# Fitting a minibinder to a RES domain protein

How does a small protein grip a surface that mixes exposed backbone, greasy side chains and charge? This site on a RES domain protein from Blastocatellia has all three: a strand running from R104 to F108, nearby leucines and isoleucines, and acidic loops. Whatever covers it must make up for the water it displaces.

Target sequence: MGADSTYLFYGVRYQVSDESEISQLGTGTHPLLKAAKKARLQTVWGNFDVDGGEYYLLYVGRQLAALGHEGVSDIEISDIDLARVQLDVRRKLSVAGFSLTPARFAQFEADV

Starting binder, 76 residues: MAVLEAVKSKEEAEAFLEEMEKEVDKYPDPTRRRWKKALKNIKKIIKSQPSGFPFFVFFIQDLSKKGRINVSITIQ

This is the structural model for those sequences.
């Protein structure tokens, strides 16, 4: 059992289920990772199934916060800082051609 | 099959998470313990959200016949 974490992330989310695409995530060659790097956007990806199955997700945008094991850290973000981050990310996603509607995501990740 | 629940306030989201914690008690460990930890952490994130933005939460629950469970929420 590794440490569990929870992320707060603003951007877009993709489910990745094709085995070759999952391999491309691991080697850093996936087209969406390359597009995100060119756009100066952050990525987080991994297997987010809670009980050891497979449910691969890829987030493109910006990580706003992370709680460690047992939720040790308090999370605070001002309305002004959140507005600035969301506008910047929306602009970068639009220019880069990511067509999904961005949102804030709270994502639990087991055994990180 | 995804389970989606839409709520429009922090208070409603917290109440829904408490109801989900009760439903999770029906599962065996370690799934139950993992679910409870996930819901606890997500509740803390919901409490930390700034008040100046629209608040609309969707939940995603068990999506597979193999008992795979992904816990995430989308906040508008």
């Amino acid at each position: 059992m590794g440490a569990d974490s929870t992320y707060l992330f603003y951007g877009v989310r993709y489910q990745v289920s094709d085995e070759s695409e999952i391999s491309q995530l691991g080697t850093g060659t996936h087209p969406l990772l390359k597009a995100a790097k060119k756009a100066r956007l952050q990525t987080v990806w991994g297997n987010f199934d809670v009980d050891g199955g497979e449910y691969y997700l890829l987030y493109v945008g910006r990580q706003l916060a992370a709680l460690g094991h047992e939720g040790v850290s308090d999370i605070e973000i001002s309305d002004i800082d959140l507005a600035r981050v969301q506008l910047d990310v929306r602009r970068k996603l639009s220019v880069a051609g990511f067509s999904l509607t961005p949102a804030r995501f709270a994502q639990f990740e087991a055994d990180v | 099959m995804a389970v989606l629940e839409a709520v429009k306030s922090k208070e409603e989201a917290e109440a829904f998470l408490e109801e989900m914690e009760k439903e999770v008690d029906k599962y065996p460990d370690p799934t139950r313990r993992r679910w409870k930890k996930a819901l606890k952490n997500i509740k803390k994130i919901i409490k930390s959200q700034p008040s100046g933005f629209p608040f609309f939460v969707f939940f995603i629950q068990d999506l597979s016949k193999k008992g795979r469970i992904n816990v995430s929420i989308t906040i508008q």

Every structure here is a computed model, and every binding outcome is a prediction drawn from such models. Each variant is built on the current lead, the best design so far, and compared with it. Mutations always refer to the binder, and target residues are marked as such.

## 1. R34I/P50K/I75T

Problem: What if helix 2 loses a charge, the following loop gains one, and strand 3 turns more polar?

Solution: The variant is far less likely to bind, by the model, and has no reliable placement. R34 had formed salt bridges with target D4 and D111, which isoleucine cannot do. P50 had rested on target I77, D79 and L82, and binder I75 on target R104. Any of these mutations could be responsible.

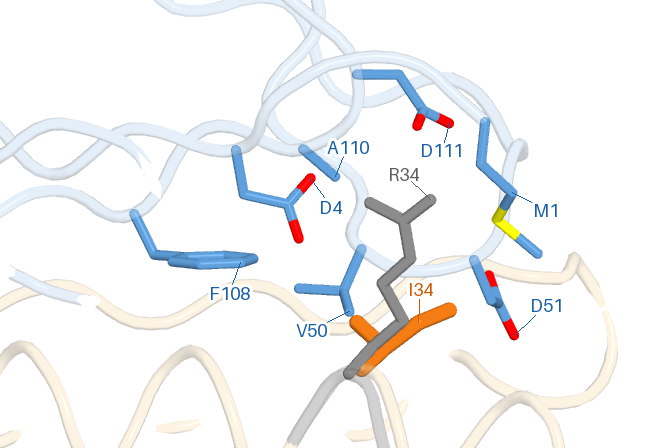
R34I overlaid on the earlier pose near target D4 and D111, with the old side chain gray, the new one orange and target residues blue. Here and below, any dashes link polar atoms that lie close in one sampled model; the text goes by what most predictions agree on, which may be fewer bonds.

## 2. R68N/I73F

Problem: How does strand 3 take a shorter polar residue and an aromatic ring?

Solution: Predicted affinity is much lower, with no dependable pose. Asparagine may lack the reach that let R68 touch target D49 and hydrogen-bond to the target backbone at E54. Phenylalanine adds bulk where I73 paired with the backbone of target A106.

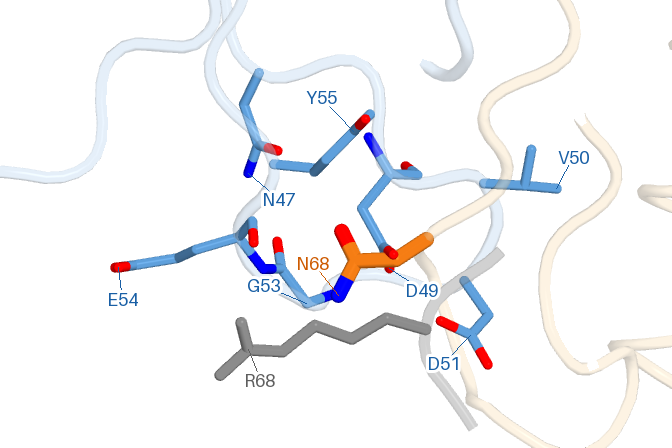
R68N overlaid on the earlier pose near target D49 and E54.

## 3. I45L/F53L

Problem: Can leucine stand in for other hydrophobic residues in helix 2 and the loop?

Solution: The model rates binding far less likely and cannot settle on a complex. I45 had fitted against target T6, L67, I75 and A106, and F53 against target L82 and R104. Both stay greasy, so shape may matter.

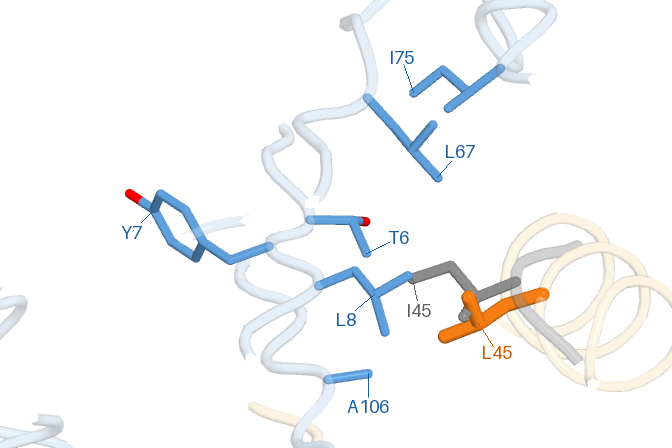
I45L beside target T6, L67, I75 and A106.

## 4. Q49L/F53M/I73R

Problem: What follows from two hydrophobic substitutions in the loop and a charge on strand 3?

Solution: Predicted affinity is lower, and the binder docks differently. L49 touches target L8 instead of hydrogen-bonding to target R104, while M53 keeps target R104 but loses target L82. R73 abandons backbone pairing with target A106 and reaches target Q63 and E109. Its new salt bridge evidently does not compensate.

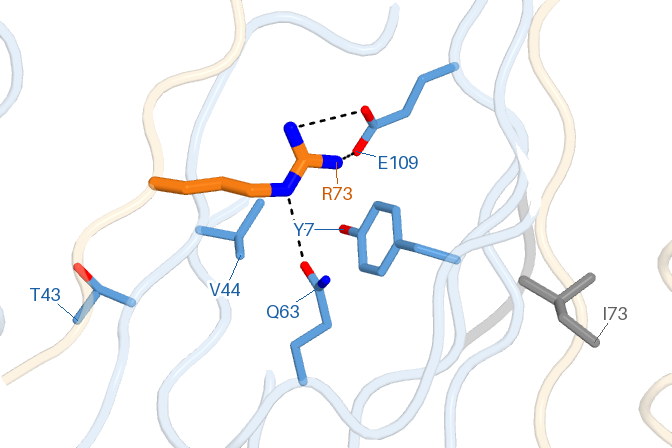
I73R near target Y7, Q63 and E109, with the old binder overlaid on the new pose.

## 5. Q49I/V71F

Problem: What about isoleucine in the loop and a ring on strand 3?

Solution: Binding becomes much less likely in the model, which finds no convincing pose. Isoleucine cannot make Q49's side-chain hydrogen bond to target R104. V71 had paired with the backbone of target F108, where a ring may cause crowding.

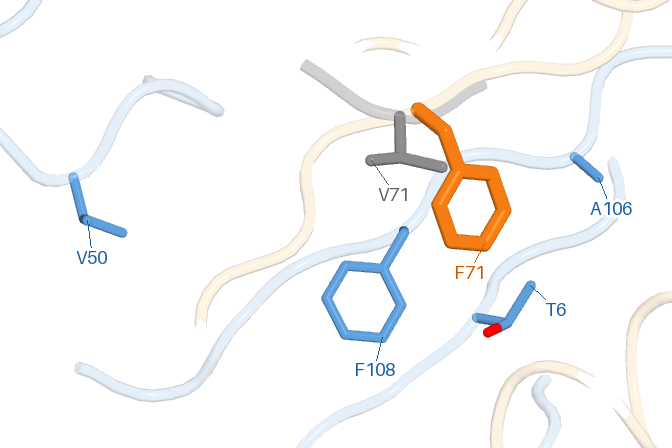
V71F near target A106 and F108.

## 6. P50L/F53M

Problem: Can flexible hydrophobic side chains replace the loop's two rings?

Solution: Predicted affinity falls sharply, and the placement is uncertain. P50 and F53 had both leaned on target L82. Proline restrains the backbone and phenylalanine offers a flat face, so the replacements may leave a looser fit.

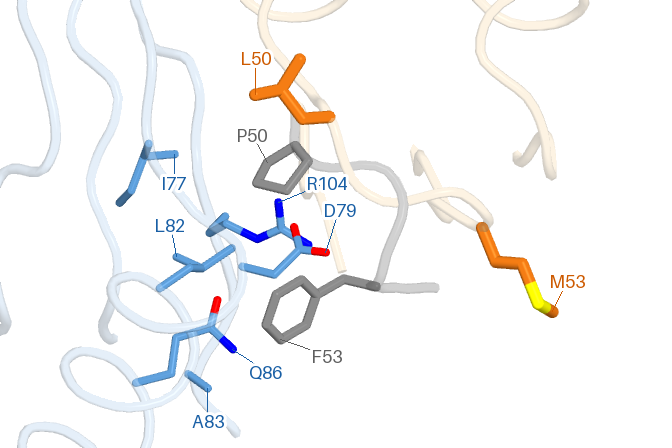
P50L/F53M overlaid on the earlier pose near target I77, L82 and R104.

## 7. K37R/K44I/I73V

Problem: What happens when helix 2 trades two lysines and strand 3 loses a methyl group?

Solution: This variant is more likely to bind, by the model, and becomes the current lead. The pose shifts. R37 keeps the salt bridge to target D4 and trades target F108 for H69. I44 gives up lysine's hydrogen bond to target G71 but spreads across target L67, S73, D74 and I75. V73 retains backbone pairing with target A106 and now nestles against it too. Better packing is a plausible cause, though no mutation is isolated.

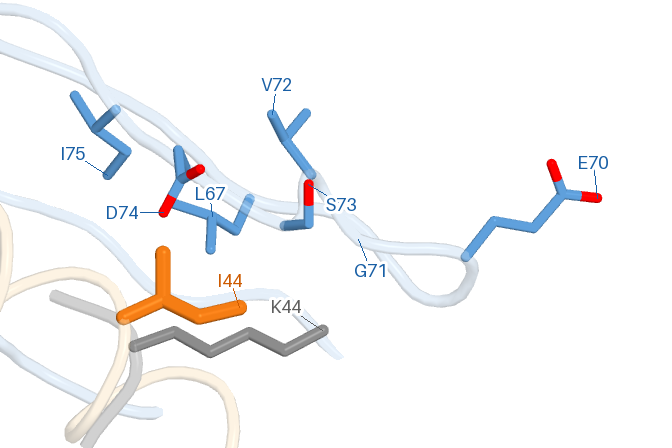
K44I beside target L67, S73, D74 and I75.

## 8. N41H/I60S

Problem: How do histidine on helix 2 and serine on strand 2 fare?

Solution: Predicted affinity is essentially unchanged, and the current lead stays. H41 preserves asparagine's contacts with target T6 and L67, including the hydrogen bond, and also touches target S5. Neither residue at position 60 makes lasting contact with the target.

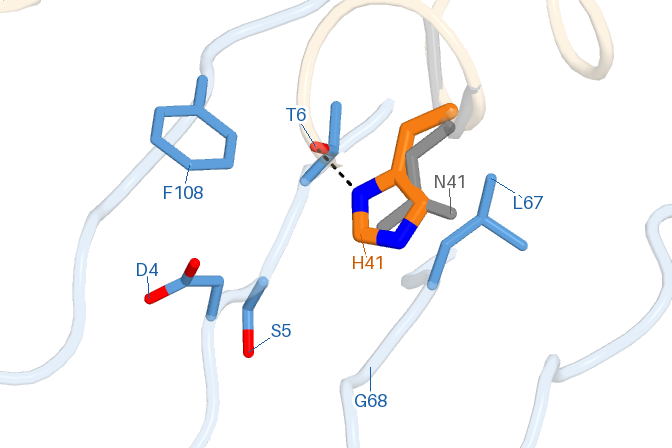
N41H beside target S5, T6 and L67.

## 9. A38Y/S48F/V73K

Problem: Is there room for two rings on helix 2 and a lysine on strand 3?

Solution: The model makes this variant far less likely to bind and offers no trustworthy pose. Small residues had sat close to the target: A38 on target F108, S48 on target I75 and V73 on target A106. Larger ones may hold the surfaces apart.

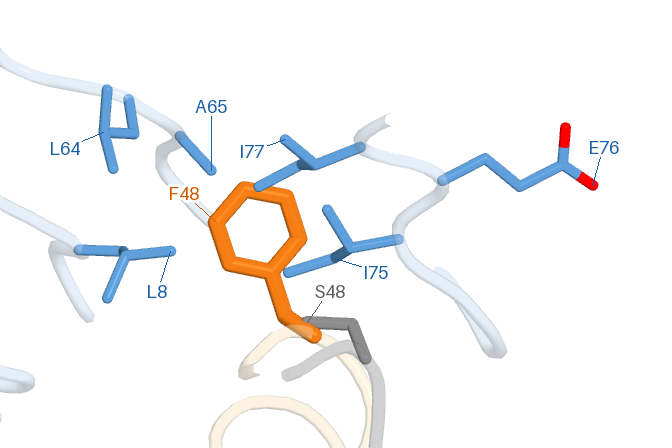
S48F overlaid on the earlier pose near target I75 and I77.

## 10. N41H/T74I

Problem: What if the same histidine comes with isoleucine on strand 3?

Solution: Predicted affinity is higher, and both mutations enter the current lead. H41 keeps its hydrogen bond to target T6 and adds one to the backbone of target G68. Like threonine, I74 lies against target F105, but offers that ring a fully nonpolar surface. Variant 8 hints that I74 matters, although I60S clouds the comparison.

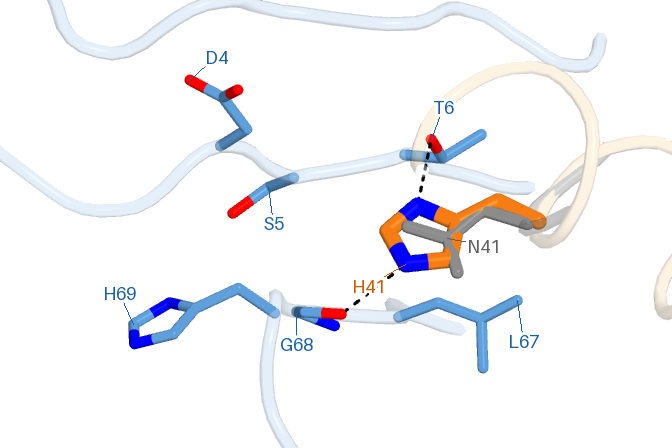
N41H beside target T6, L67 and G68.

## 11. K8D/Q49L/N70T

Problem: How do a charge reversal, a loop leucine and a strand 3 threonine combine?

Solution: Modelled affinity drops steeply. L49 loses the hydrogen bond to target R104 and only grazes target L8 and I77. T70 still hydrogen-bonds to target Q107, and position 8 has no persistent target contact either way. Elsewhere, R34 loses target D4 and F108. The loss at position 49, shared with variant 4, is one suspect.

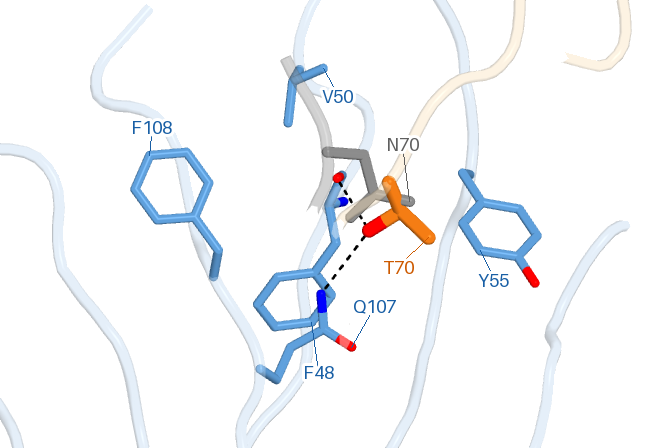
N70T near target F48, Y55 and Q107.

## 12. A38R/N70D/S72M

Problem: What comes of arginine on helix 2 with aspartate and methionine on strand 3?

Solution: Binding is far less likely, by the model, and no clear pose emerges. Arginine may crowd target F108, where A38 sat. N70 and S72 had both met target Q107, which would now face added charge and bulk.

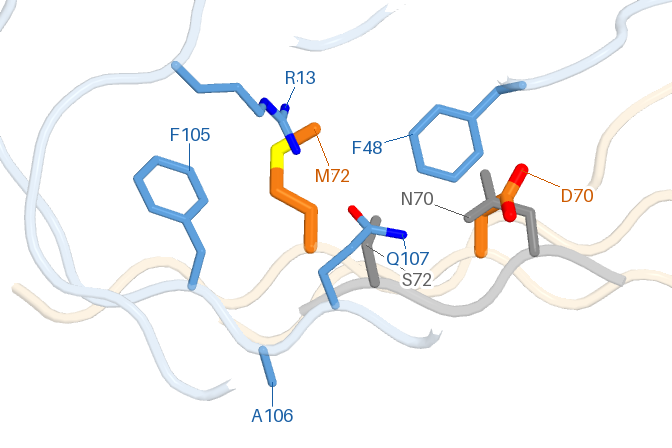
N70D/S72M overlaid on the earlier pose near target F48 and Q107.

## 13. A38R/I75L

Problem: And if that arginine accompanies leucine near the end of strand 3?

Solution: Predicted affinity is much lower, with the docking unresolved. Binder I75 had paired with the backbone of target R104, and leucine is less suited to strands. Crowding of target F108 would fit every A38 replacement, though none came alone.

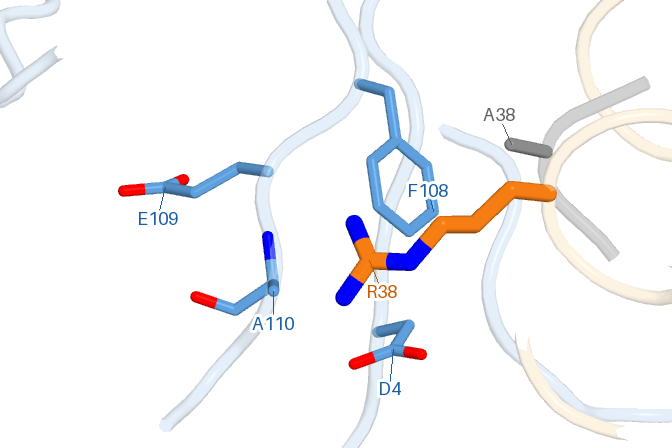
A38R overlaid on the earlier pose near target F108 and A110.

## 14. R34K/I74M/I75T

Problem: Can helix 2 use lysine for arginine while strand 3 exchanges two isoleucines?

Solution: The variant is much less likely to bind in the model, which cannot place it reliably. Lysine keeps the charge but lacks the flat tip of R34, which had met target D4, F108 and A110. The strand mutations may also loosen packing on target F105 and R104.

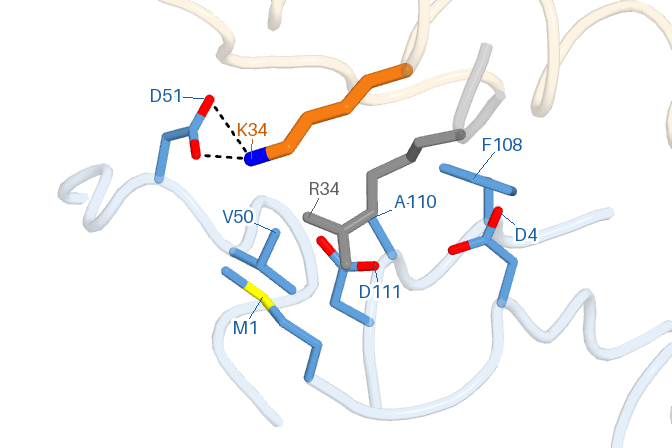
R34K near target D4, F108 and A110.

## 15. V3S/N70D

Problem: What do serine on strand 1 and aspartate on strand 3 do together?

Solution: Predicted affinity is lower. D70 still hydrogen-bonds to target Q107 but no longer rests on target F48, perhaps because charge is costly to bury. Position 3 has no regular target contact, though serine could weaken the fold.

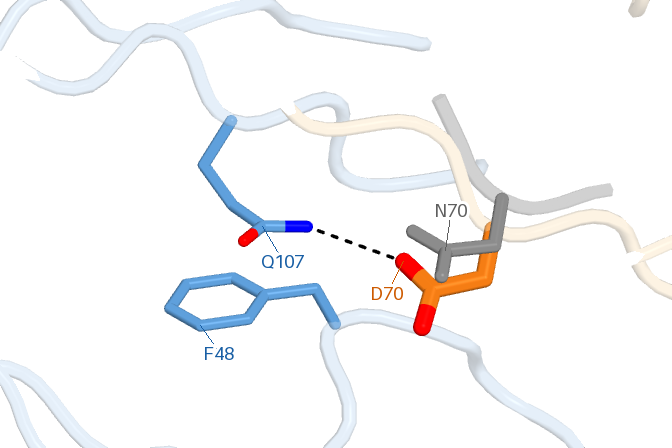
N70D beside target F48 and Q107.

## 16. N70V/I74Q

Problem: What if polar and nonpolar character change places along strand 3?

Solution: By the model, binding is less likely. V70 touches target Y55 instead of F48 and cannot make the side-chain hydrogen bond to target Q107. Q74 reaches target A103 as well as F105, but its amide probably suits the ring less well.

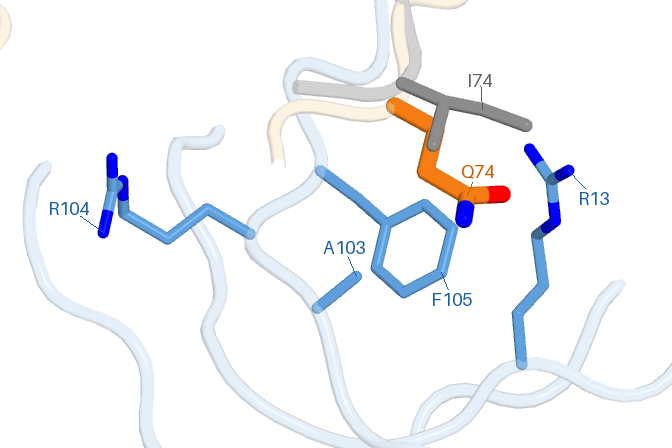
I74Q beside target A103 and F105.

## 17. R37T/Q61V

Problem: How do shorter, branched side chains on helix 2 and strand 2 fare?

Solution: Predicted affinity is far higher, making this the current lead. T37 gives up arginine's salt bridge to target D4 and its contact with target H69, and settles on target F108. Q61 had only brushed target V50, and V61 has no consistent target contact. Elsewhere, P50 gains target I77, and F53 gains target D79 and A83. Threonine may let the helix sit closer, or valine may steady its strand; the contacts cannot say which matters.

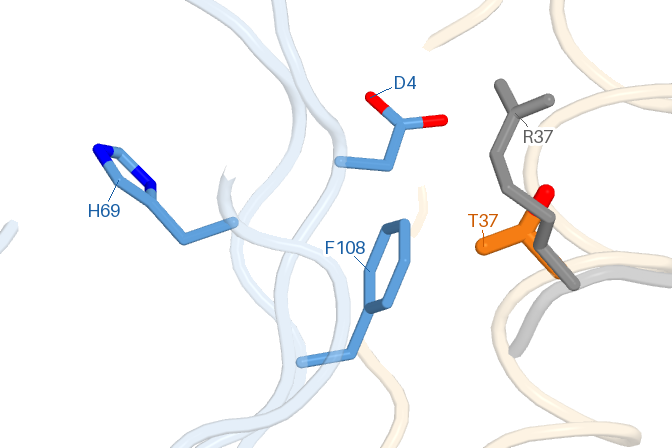
R37T near target D4, H69 and F108.

## 18. I69F/N70D

Problem: How does strand 3 respond to a ring beside an aspartate?

Solution: Binding is predicted to be far less likely. F69 touches target F108 as isoleucine did, but D70 loses target F48 and Q107. R34 also leaves target F108, and D62 and S64 leave target V50, suggesting that the disturbance spreads.

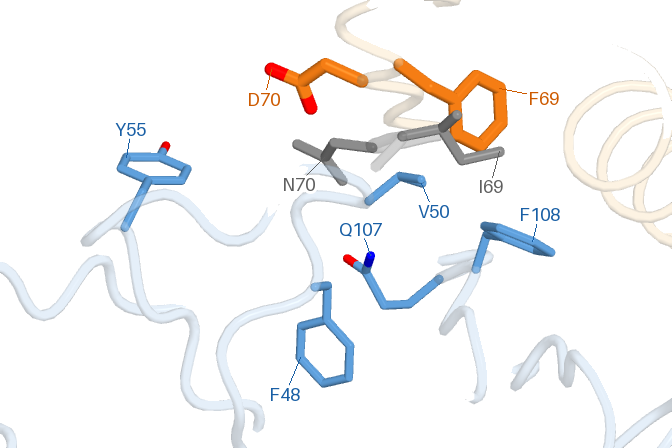
I69F/N70D near target F48, Q107 and F108.

## What this target wants

The best design is variant 17, which carries K37T/N41H/K44I/Q61V/I73V/T74I relative to the start. It has a confidently modelled interface and much higher predicted affinity.

Final sequence: MAVLEAVKSKEEAEAFLEEMEKEVDKYPDPTRRRWKTALKHIKIIIKSQPSGFPFFVFFIVDLSKKGRINVSVIIQ

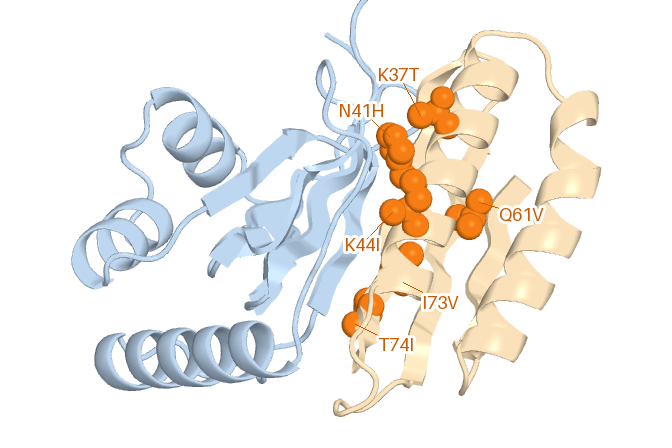
The final complex, with the target pale blue, the binder pale orange and side chains that differ from the start as orange spheres.

The predictions favor a strand that pairs with the target backbone from R104 to F108 through binder V71, V73 and I75. These, along with I74 against target F105, are branched hydrophobic residues. Position 70 does best as a neutral asparagine facing target Q107.

On helix 2, the model prefers compact T37 and A38 against target F108, H41 hydrogen-bonded to target T6, isoleucines at 44 and 45 on target L67, and an R34 that reaches target D111. In the loop, it favors Q49 donating or accepting a hydrogen bond as it meets target R104, with the rings of P50 and F53 on target L82.

Because mutations always came in groups, each preference is an inference. The predictions argue against bulk at 38, 48, 71 and 73, aspartate at 70, and swapping the loop's rings or glutamine for aliphatic side chains. They also suggest that a salt bridge is not always worth keeping at the expense of a close fit.